Side-chain swaps in a nanobody against Shewanella ACP phosphodiesterase

The target is ACP phosphodiesterase from Shewanella: MNFLAHLHLADISDTHLVANLSGDFAKGNIEQHPKHLQQGIWLHRQIDQITDSHEIIIDLLKLFPKTSRRVAPILVDLVFDHYLAFYWEEYHHQPLDEFCQKAYHQLSTTLELPPTLQAIAPQIIQQDWLSSYQTRQGLDQAIKGVSRRLSKPELFDHAIKDIDKIYIDIEIAFRTFYPQLMAYSRLYSRKTPAAYLP

The starting nanobody, numbered sequentially along its chain, is: QVQLQESGGGSVQAGGSLTLSCAASGYTSLIKAVGWFRQAPGKENEGVAAIVLSDGDTTYADSVKGRFTISRDNAKDTVYLRMNSLKPEDTAIYYCASSQYEIPKDSYFKYWGQGTQVTVSS

The predicted pose of the binder on its target:
């Protein structure tokens, strides 16, 4: 899952939003990180593990053309954030703009963030990255942004075209899978190992 | 669920060699890349080497180029780190990690082993 989904799943699970987001930036074992981040990092990893092993996701990845197959998991995560933002009112009671402002406030006030997250946090906030997922143009810009930050940006040369071919298949997969992931996230937040509780 | 187990750590004198192994179990078809990371006392966790399982493409940190070799045995779901010409500064806990992405970006390694200690004495 990508940024908006992890923030959303943390919120509905009554766990720290930015601690969960930090899981994309936290290296190594959970206990190496600041205590106030550990539950969120743990839950982030549980969410990604169930997503990556889920039949719906495995089958969806097989639909990607060979031209984008190597980066298909990245593309699915980005397109899922796009559909989450597009259908936001079906998945959360707060308007998307209010939720994003809550997330940005927490991002600006949380101490001891992973260094990479700390470095990019001002850009995430100033450029309103989370709301930008709502539109196809915002999705396409996010894909281009990810590709520029990688050692092999050419692996994304066909990504936008290949997404177009299966855009509806990705939507169906998201709408079938994401409610299950929401239920899983709530259940697993209650199963946080005692060692990782704040 | 993907599970990773490191082995092969230990103590060696400077100039010596060690080979680390990373055995994967669980949903191993999801693994597209494996990386070795290390954390020395008082330092941040850093990437050492990574391999893309589909084509064998490798990357190395500058500090280990020419001394360390990452390799794979797809039949055994195992990745190796051959460490030659070891220096005291190579002393760290070494972790294997896996990613479902074929891009060796450190932030994409989400499944981590428990670590194995490597100690290089002068």
């Amino acid at each position: 899952m990508n940024f908006l989904a992890h923030l959303h799943l943390a919120d509905i699970s009554d766990t720290h939003l930015v601690a969960n987001l930090s899981g994309d930036f936290a290296k190594g074992n959970i206990e190496q990180h600041p205590k106030h981040l550990q539950q969120g990092i743990w839950l982030h990893r549980q969410i990604d593990q169930i997503t990556d092993s889920h039949e719906i996701i495995i089958d969806l990845l097989k639909l990607f053309p060979k031209t984008s197959r190597r980066v298909a998991p990245i593309l699915v995560d980005l397109v899922f954030d796009h559909y989450l933002a597009f259908y936001w009112e079906e998945y959360h009671h707060q308007p998307l703009d209010e939720f994003c402002q809550k997330a940005y406030h927490q991002l600006s006030t949380t101490l001891e963030l992973p260094p990479t997250l700390q470095a990019i946090a001002p850009q995430i906030i100033q450029q309103d990255w989370l709301s930008s997922y709502q539109t196809r143009q915002g999705l396409d810009q996010a894909i281009k942004g990810v590709s520029r930050r990688l050692s092999k940006p050419e692996l994304f040369d066909h990504a936008i075209k290949d997404i177009d071919k299966i855009y509806i298949d990705i939507e169906i997969a998201f709408r079938t899978f994401y409610p299950q992931l929401m239920a899983y996230s709530r259940l697993y937040s209650r199963k946080t190992p005692a060692a990782y509780l704040p | 669920q993907v599970q990773l187990q490191e082995s092969g750590g230990g103590s060696v004198q400077a100039g010596g060699s060690l080979t680390l192994s990373c055995a994967a179990s669980g949903y191993t078809s999801l693994i597209k890349a494996v990386g070795w990371f290390r954390q020395a006392p008082g330092k941040e966790n850093e990437g050492v080497a990574a391999i893309v399982l589909s084509d064998g493409d490798t990357t190395y940190a500058d500090s280990v180029k020419g001394r360390f070799t990452i390799s794979r045995d797809n039949a055994k779901d195992t990745v190796y780190l051959r460490m030659n010409s070891l220096k005291p500064e190579d002393t760290a806990i070494y972790y294997c990690a896996s990613s479902q992405y074929e891009i060796p970006k450190d932030s994409y390694f989400k499944y981590w082993g428990q670590g194995t200690q490597v100690t290089v004495s002068s």

All structures and outcomes here come from computation, and none has been measured in the laboratory.

The first candidate swaps the nanobody's Y to P at position 27 and D to K at position 106. Y27, in CDR1, rests against target S53, and D106, in CDR3, forms a salt bridge with target K27. The candidate is predicted to bind far worse than the start, which remains the current lead. No reliable pose emerges, though proline could distort the loop and lysine could repel target K27.

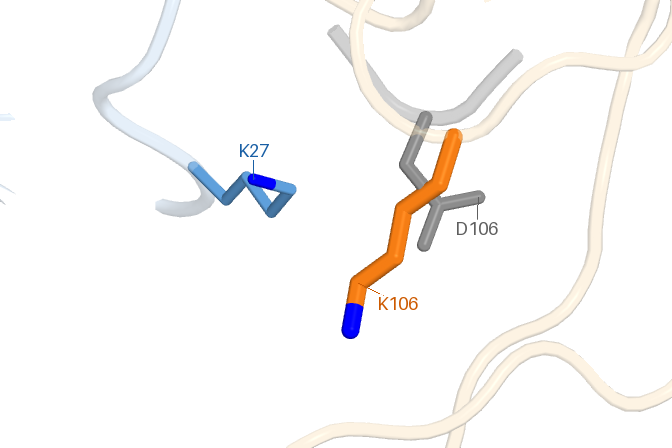
D to K at position 106 near target K27, with the old side chain gray, the new one orange and target residues blue. These views use one predicted model apiece and draw its polar contacts as dashes; some don't hold up in repeat predictions, and the text doesn't count them.

Next come L to K at position 30 and Y to E at position 101. L30, in CDR1, touches target D52, S53 and I58, while Y101, in CDR3, lies against target P73 and I74 and hydrogen bonds to D77. This pair ranks far worse. Its placement is uncertain, but both swaps plausibly put charge where nonpolar surfaces met.

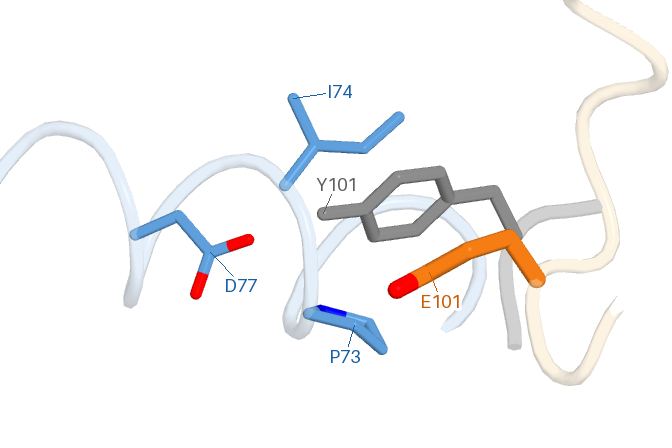
Y to E at position 101, with target P73, I74 and D77.

Another candidate combines L to H at position 30 with E to W at position 102, whose glutamate pairs with target R70. The modelled interaction gets weaker. The pose shifts, H30 finds no lasting contact, and W102 keeps only a backbone hydrogen bond to target R70. Lost packing and lost charge pairing may both contribute.

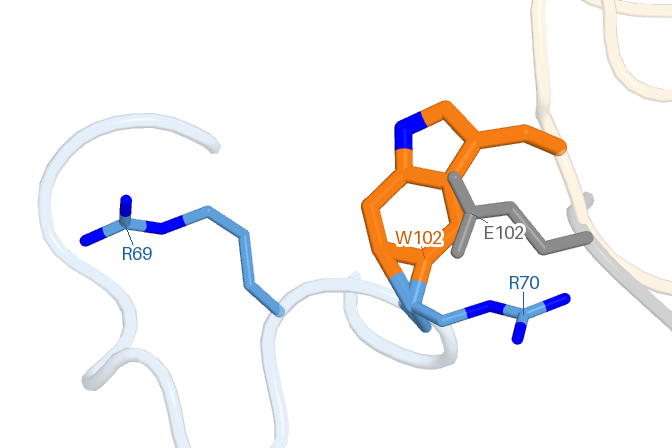
E to W at position 102, with target R69 and R70.

Y to E at position 101 returns alongside Y to L at position 111, where the CDR3 tyrosine touches target Q49 and hydrogen bonds to D52. The candidate scores below the current lead. L111 only grazes target Q49. E101 still meets target P73 and I74, but sits close to the negative D77, which probably repels it.

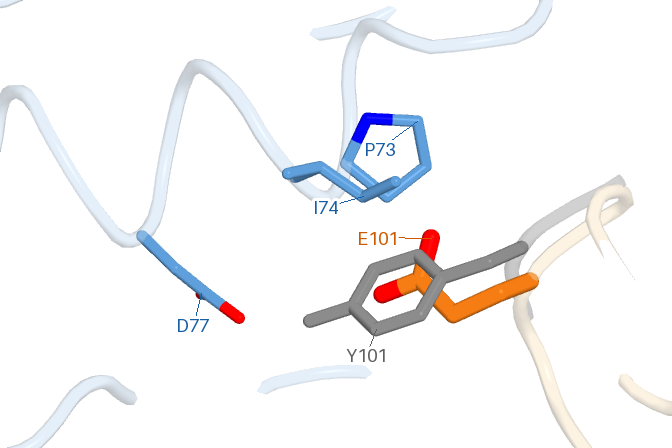
Y to E at position 101, beside target P73, I74 and D77.

The next swaps are D to S at position 55, replacing a CDR2 partner of target R70, and Y to N at position 111, beside target Q49 and D52. Predicted binding is about the same, so the start is kept. Neither new residue holds a steady contact, but in a shifted pose nanobody D57 trades target K152 for R70, which may compensate.

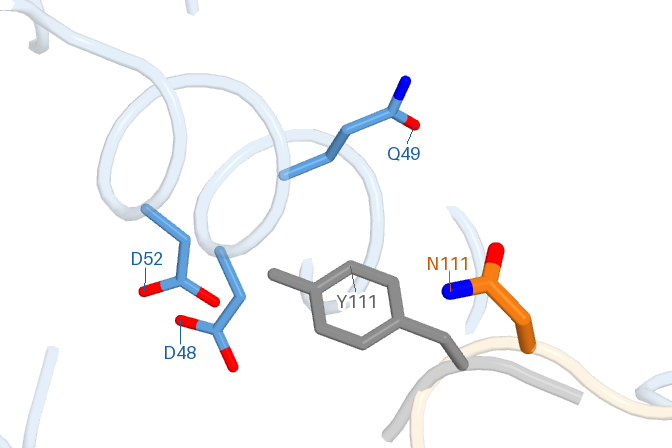
Y to N at position 111, with target D48, Q49 and D52.

L to Y at position 30 and Y to A at position 101 revisit the residues facing target D52, S53 and I58 and target P73, I74 and D77, respectively. This candidate ranks better and becomes the current lead. Y30 touches target I58, A101 touches target I74, and nanobody E102 gains a backbone hydrogen bond with target R70. The small alanine may let CDR3 settle differently, though neither swap is tested alone.

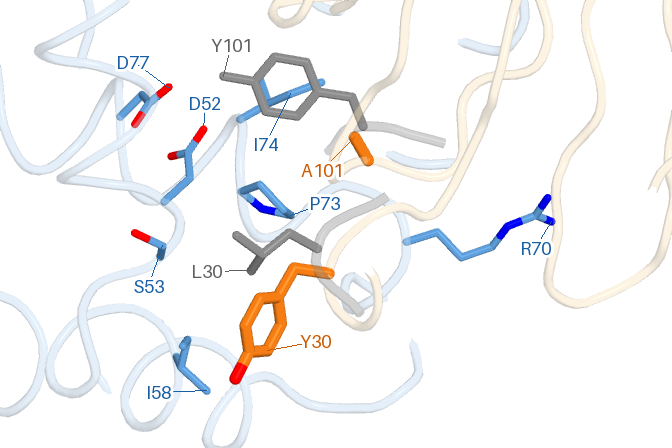
Y to A at position 101 and L to Y at position 30, with target D52, S53, I58, R70, P73, I74 and D77.

On that design come A to R at position 101, against target I74, and S to G at position 107, which only brushes target L150. The modelled interaction gets stronger, and both swaps are carried forward. In a shifted pose, R101 lies against target P73 and forms salt bridges with D52 and D77. A positive charge likely suits this acidic patch, consistent with the poorer glutamate candidates. G107 lightly touches target G23 and D24 and may help through flexibility.

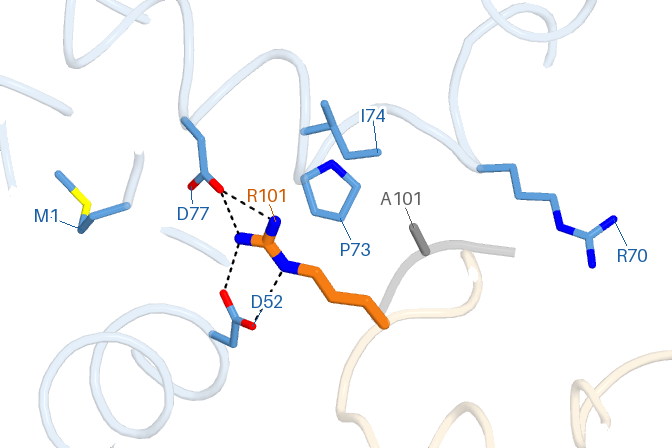
A to R at position 101, with target M1, D52, R70, P73, I74 and D77.

The following candidate has Y to R at position 30, where tyrosine now rests on target S53, and D to L at position 106, the partner of target K27. It scores level with the current lead and is set aside. R30 scarcely reaches target S53. L106 nestles against target F3, D24 and F25, and nanobody K105 pairs with target D24, perhaps offsetting the lost salt bridge.

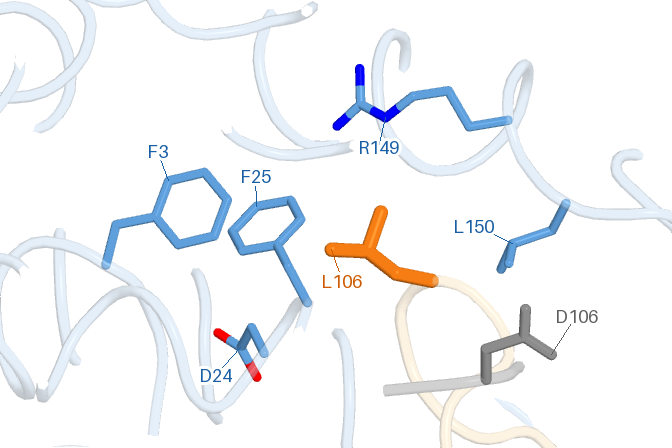
D to L at position 106, with the old binder overlaid on the new pose and target F3, D24, F25, R149 and L150.

D to S at position 106 again replaces the partner of target K27, this time with F to D at position 109, which skims target R45. The ranking hardly moves, and the lead stands. S106 touches target D24. D109 makes a backbone hydrogen bond to target R45 but approaches the like-charged D24, so gains and costs may cancel.

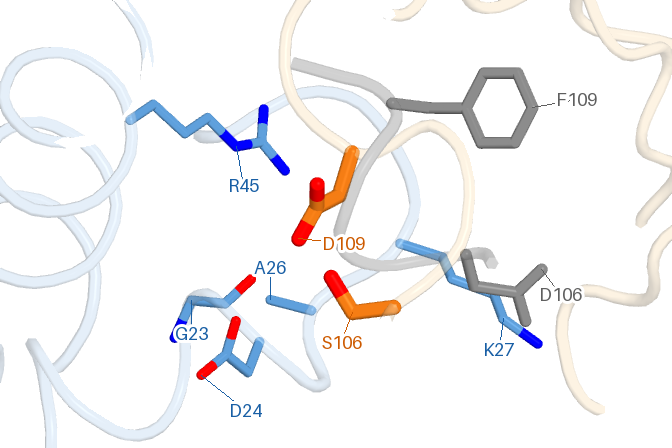
F to D at position 109 and D to S at position 106, with target G23, D24, A26, K27 and R45.

D to G at position 57 and E to L at position 102 replace acids paired with target K152 and R70, respectively. The candidate is predicted to bind far worse. Neither replacement keeps a stable contact, suggesting that this basic region needs acidic partners.

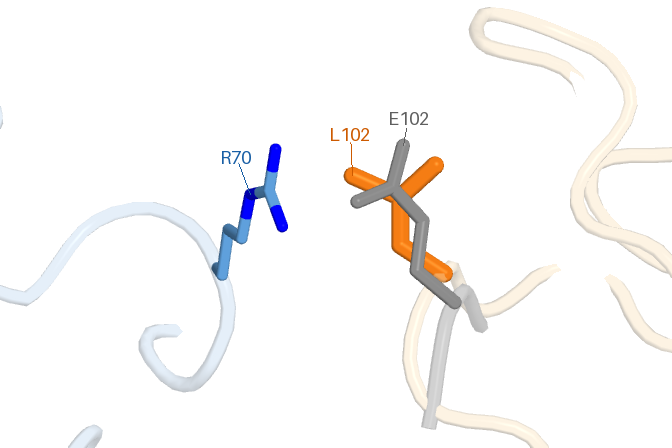
E to L at position 102, with target R70.

Next are G to F at position 107, near target G23 and D24, and Y to V at position 111, now hydrogen bonded to target Q49. The modelled interaction is essentially unchanged, and neither swap is kept. F107 contacts target D24, F25, K27 and T116, while V111 hardly reaches target Q49 and nanobody E102 loses its salt bridge. The added packing may balance those losses.

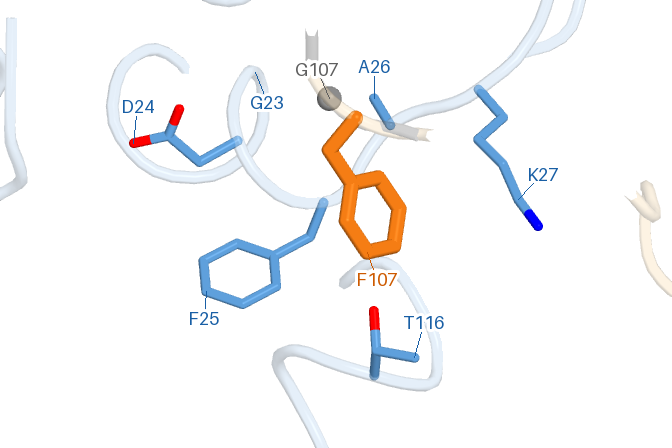
G to F at position 107, with target G23, D24, F25, A26, K27 and T116.

E to D at position 102 shortens a partner of target R70, while G to L at position 107 adds bulk near target G23 and D24. This candidate scores far below the current lead. L107 meets target F25 and K27, and D102 makes only a backbone hydrogen bond to target R70. Aspartate may be too short for the salt bridge, but the previous candidate loses that bridge too, so the contacts do not fully explain the drop.

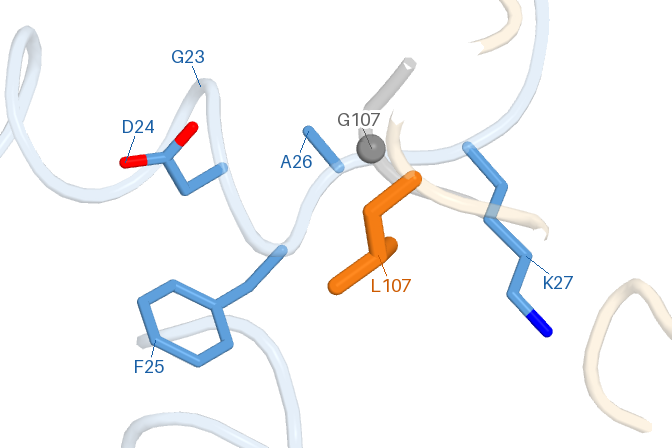
G to L at position 107, with target G23, D24, F25, A26 and K27.

G to L at position 107 is then paired with D to E at position 55, lengthening another partner of target R70. The result ranks worse. L107 lies against target D24 and F25, while E55 makes only glancing contact with target R70. The longer acid may fit poorly, although leucine could share the blame here and in the previous candidate.

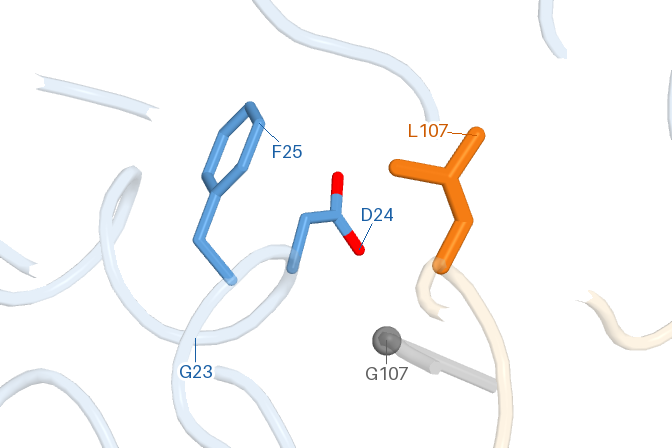
G to L at position 107, with target G23, D24 and F25.

Another candidate carries Y to N at position 108 and K to N at position 110, both in CDR3. Y108 touches target I74, while K110 contacts target H44 and R45 and forms a salt bridge with D48. It is predicted to bind better and becomes the current lead. N108 just brushes target D48, and N110 rests against target R45 and Q49. The contacts do not clearly explain the gain, though removing a positive charge beside target R45 may help.

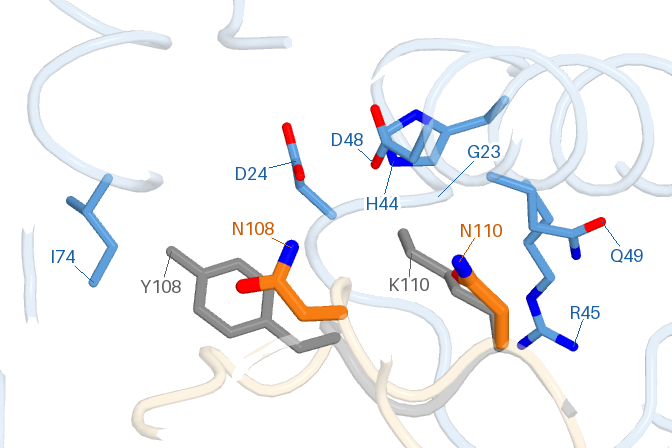
K to N at position 110 and Y to N at position 108, with target G23, D24, H44, R45, D48, Q49 and I74.

T to V at position 59 alters a CDR2 residue at the fringe of target S151 and K152, and Y to K at position 111 replaces the hydrogen-bond partner of target Q49. The candidate ranks about the same and is not adopted. V59 and K111 only graze the target, while nanobody Q100 gains contact with target Q49, possibly making up for the tyrosine.

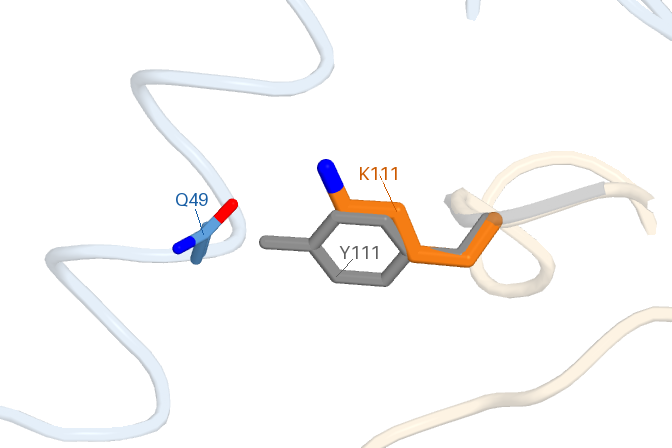
Y to K at position 111, with target Q49.

The best design overall carries Y30, R101, G107, N108 and N110, and is predicted to bind far better than the start, in a confidently modelled pose: QVQLQESGGGSVQAGGSLTLSCAASGYTSYIKAVGWFRQAPGKENEGVAAIVLSDGDTTYADSVKGRFTISRDNAKDTVYLRMNSLKPEDTAIYYCASSQREIPKDGNFNYWGQGTQVTVSS

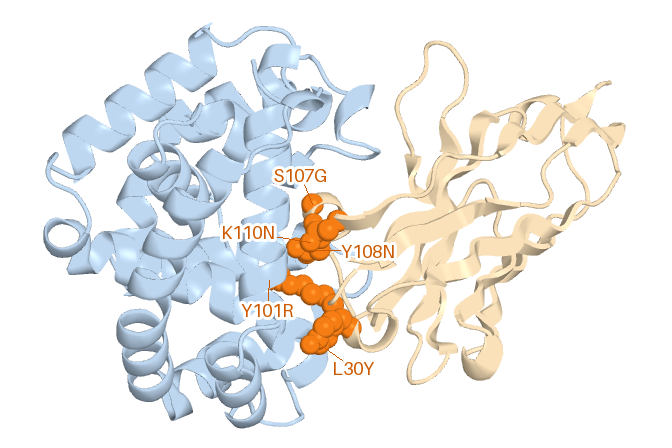
The whole final complex, with the target pale blue, the nanobody pale orange and side chains that differ from the start as orange spheres.

Against this target, the predictions favor matched charges, with the caveat that every swap was tested in a pair. They favor arginine at nanobody position 101 for target D52 and D77, glutamate at 102 for target R70, and aspartate at 57 for target R70 and K152. Nanobody I103 supplies nonpolar contact with target V71 and L155, and framework F37, N45 and W112 gather around target K27, though none of these was varied.

The favored design also has tyrosine at 30, glycine at 107, whose backbone bonds to that of target D24, and small, neutral polar residues at 108 and 110. Position 111 appears fairly tolerant, and 106 accepts uncharged replacements. The predictions argue against an acid at 101 and against removing the acids at 57 and 102 together. Less certainly, they disfavor any of the tested replacements for E102, as well as proline at 27, glutamate at 55, lysine at 106 and leucine at 107.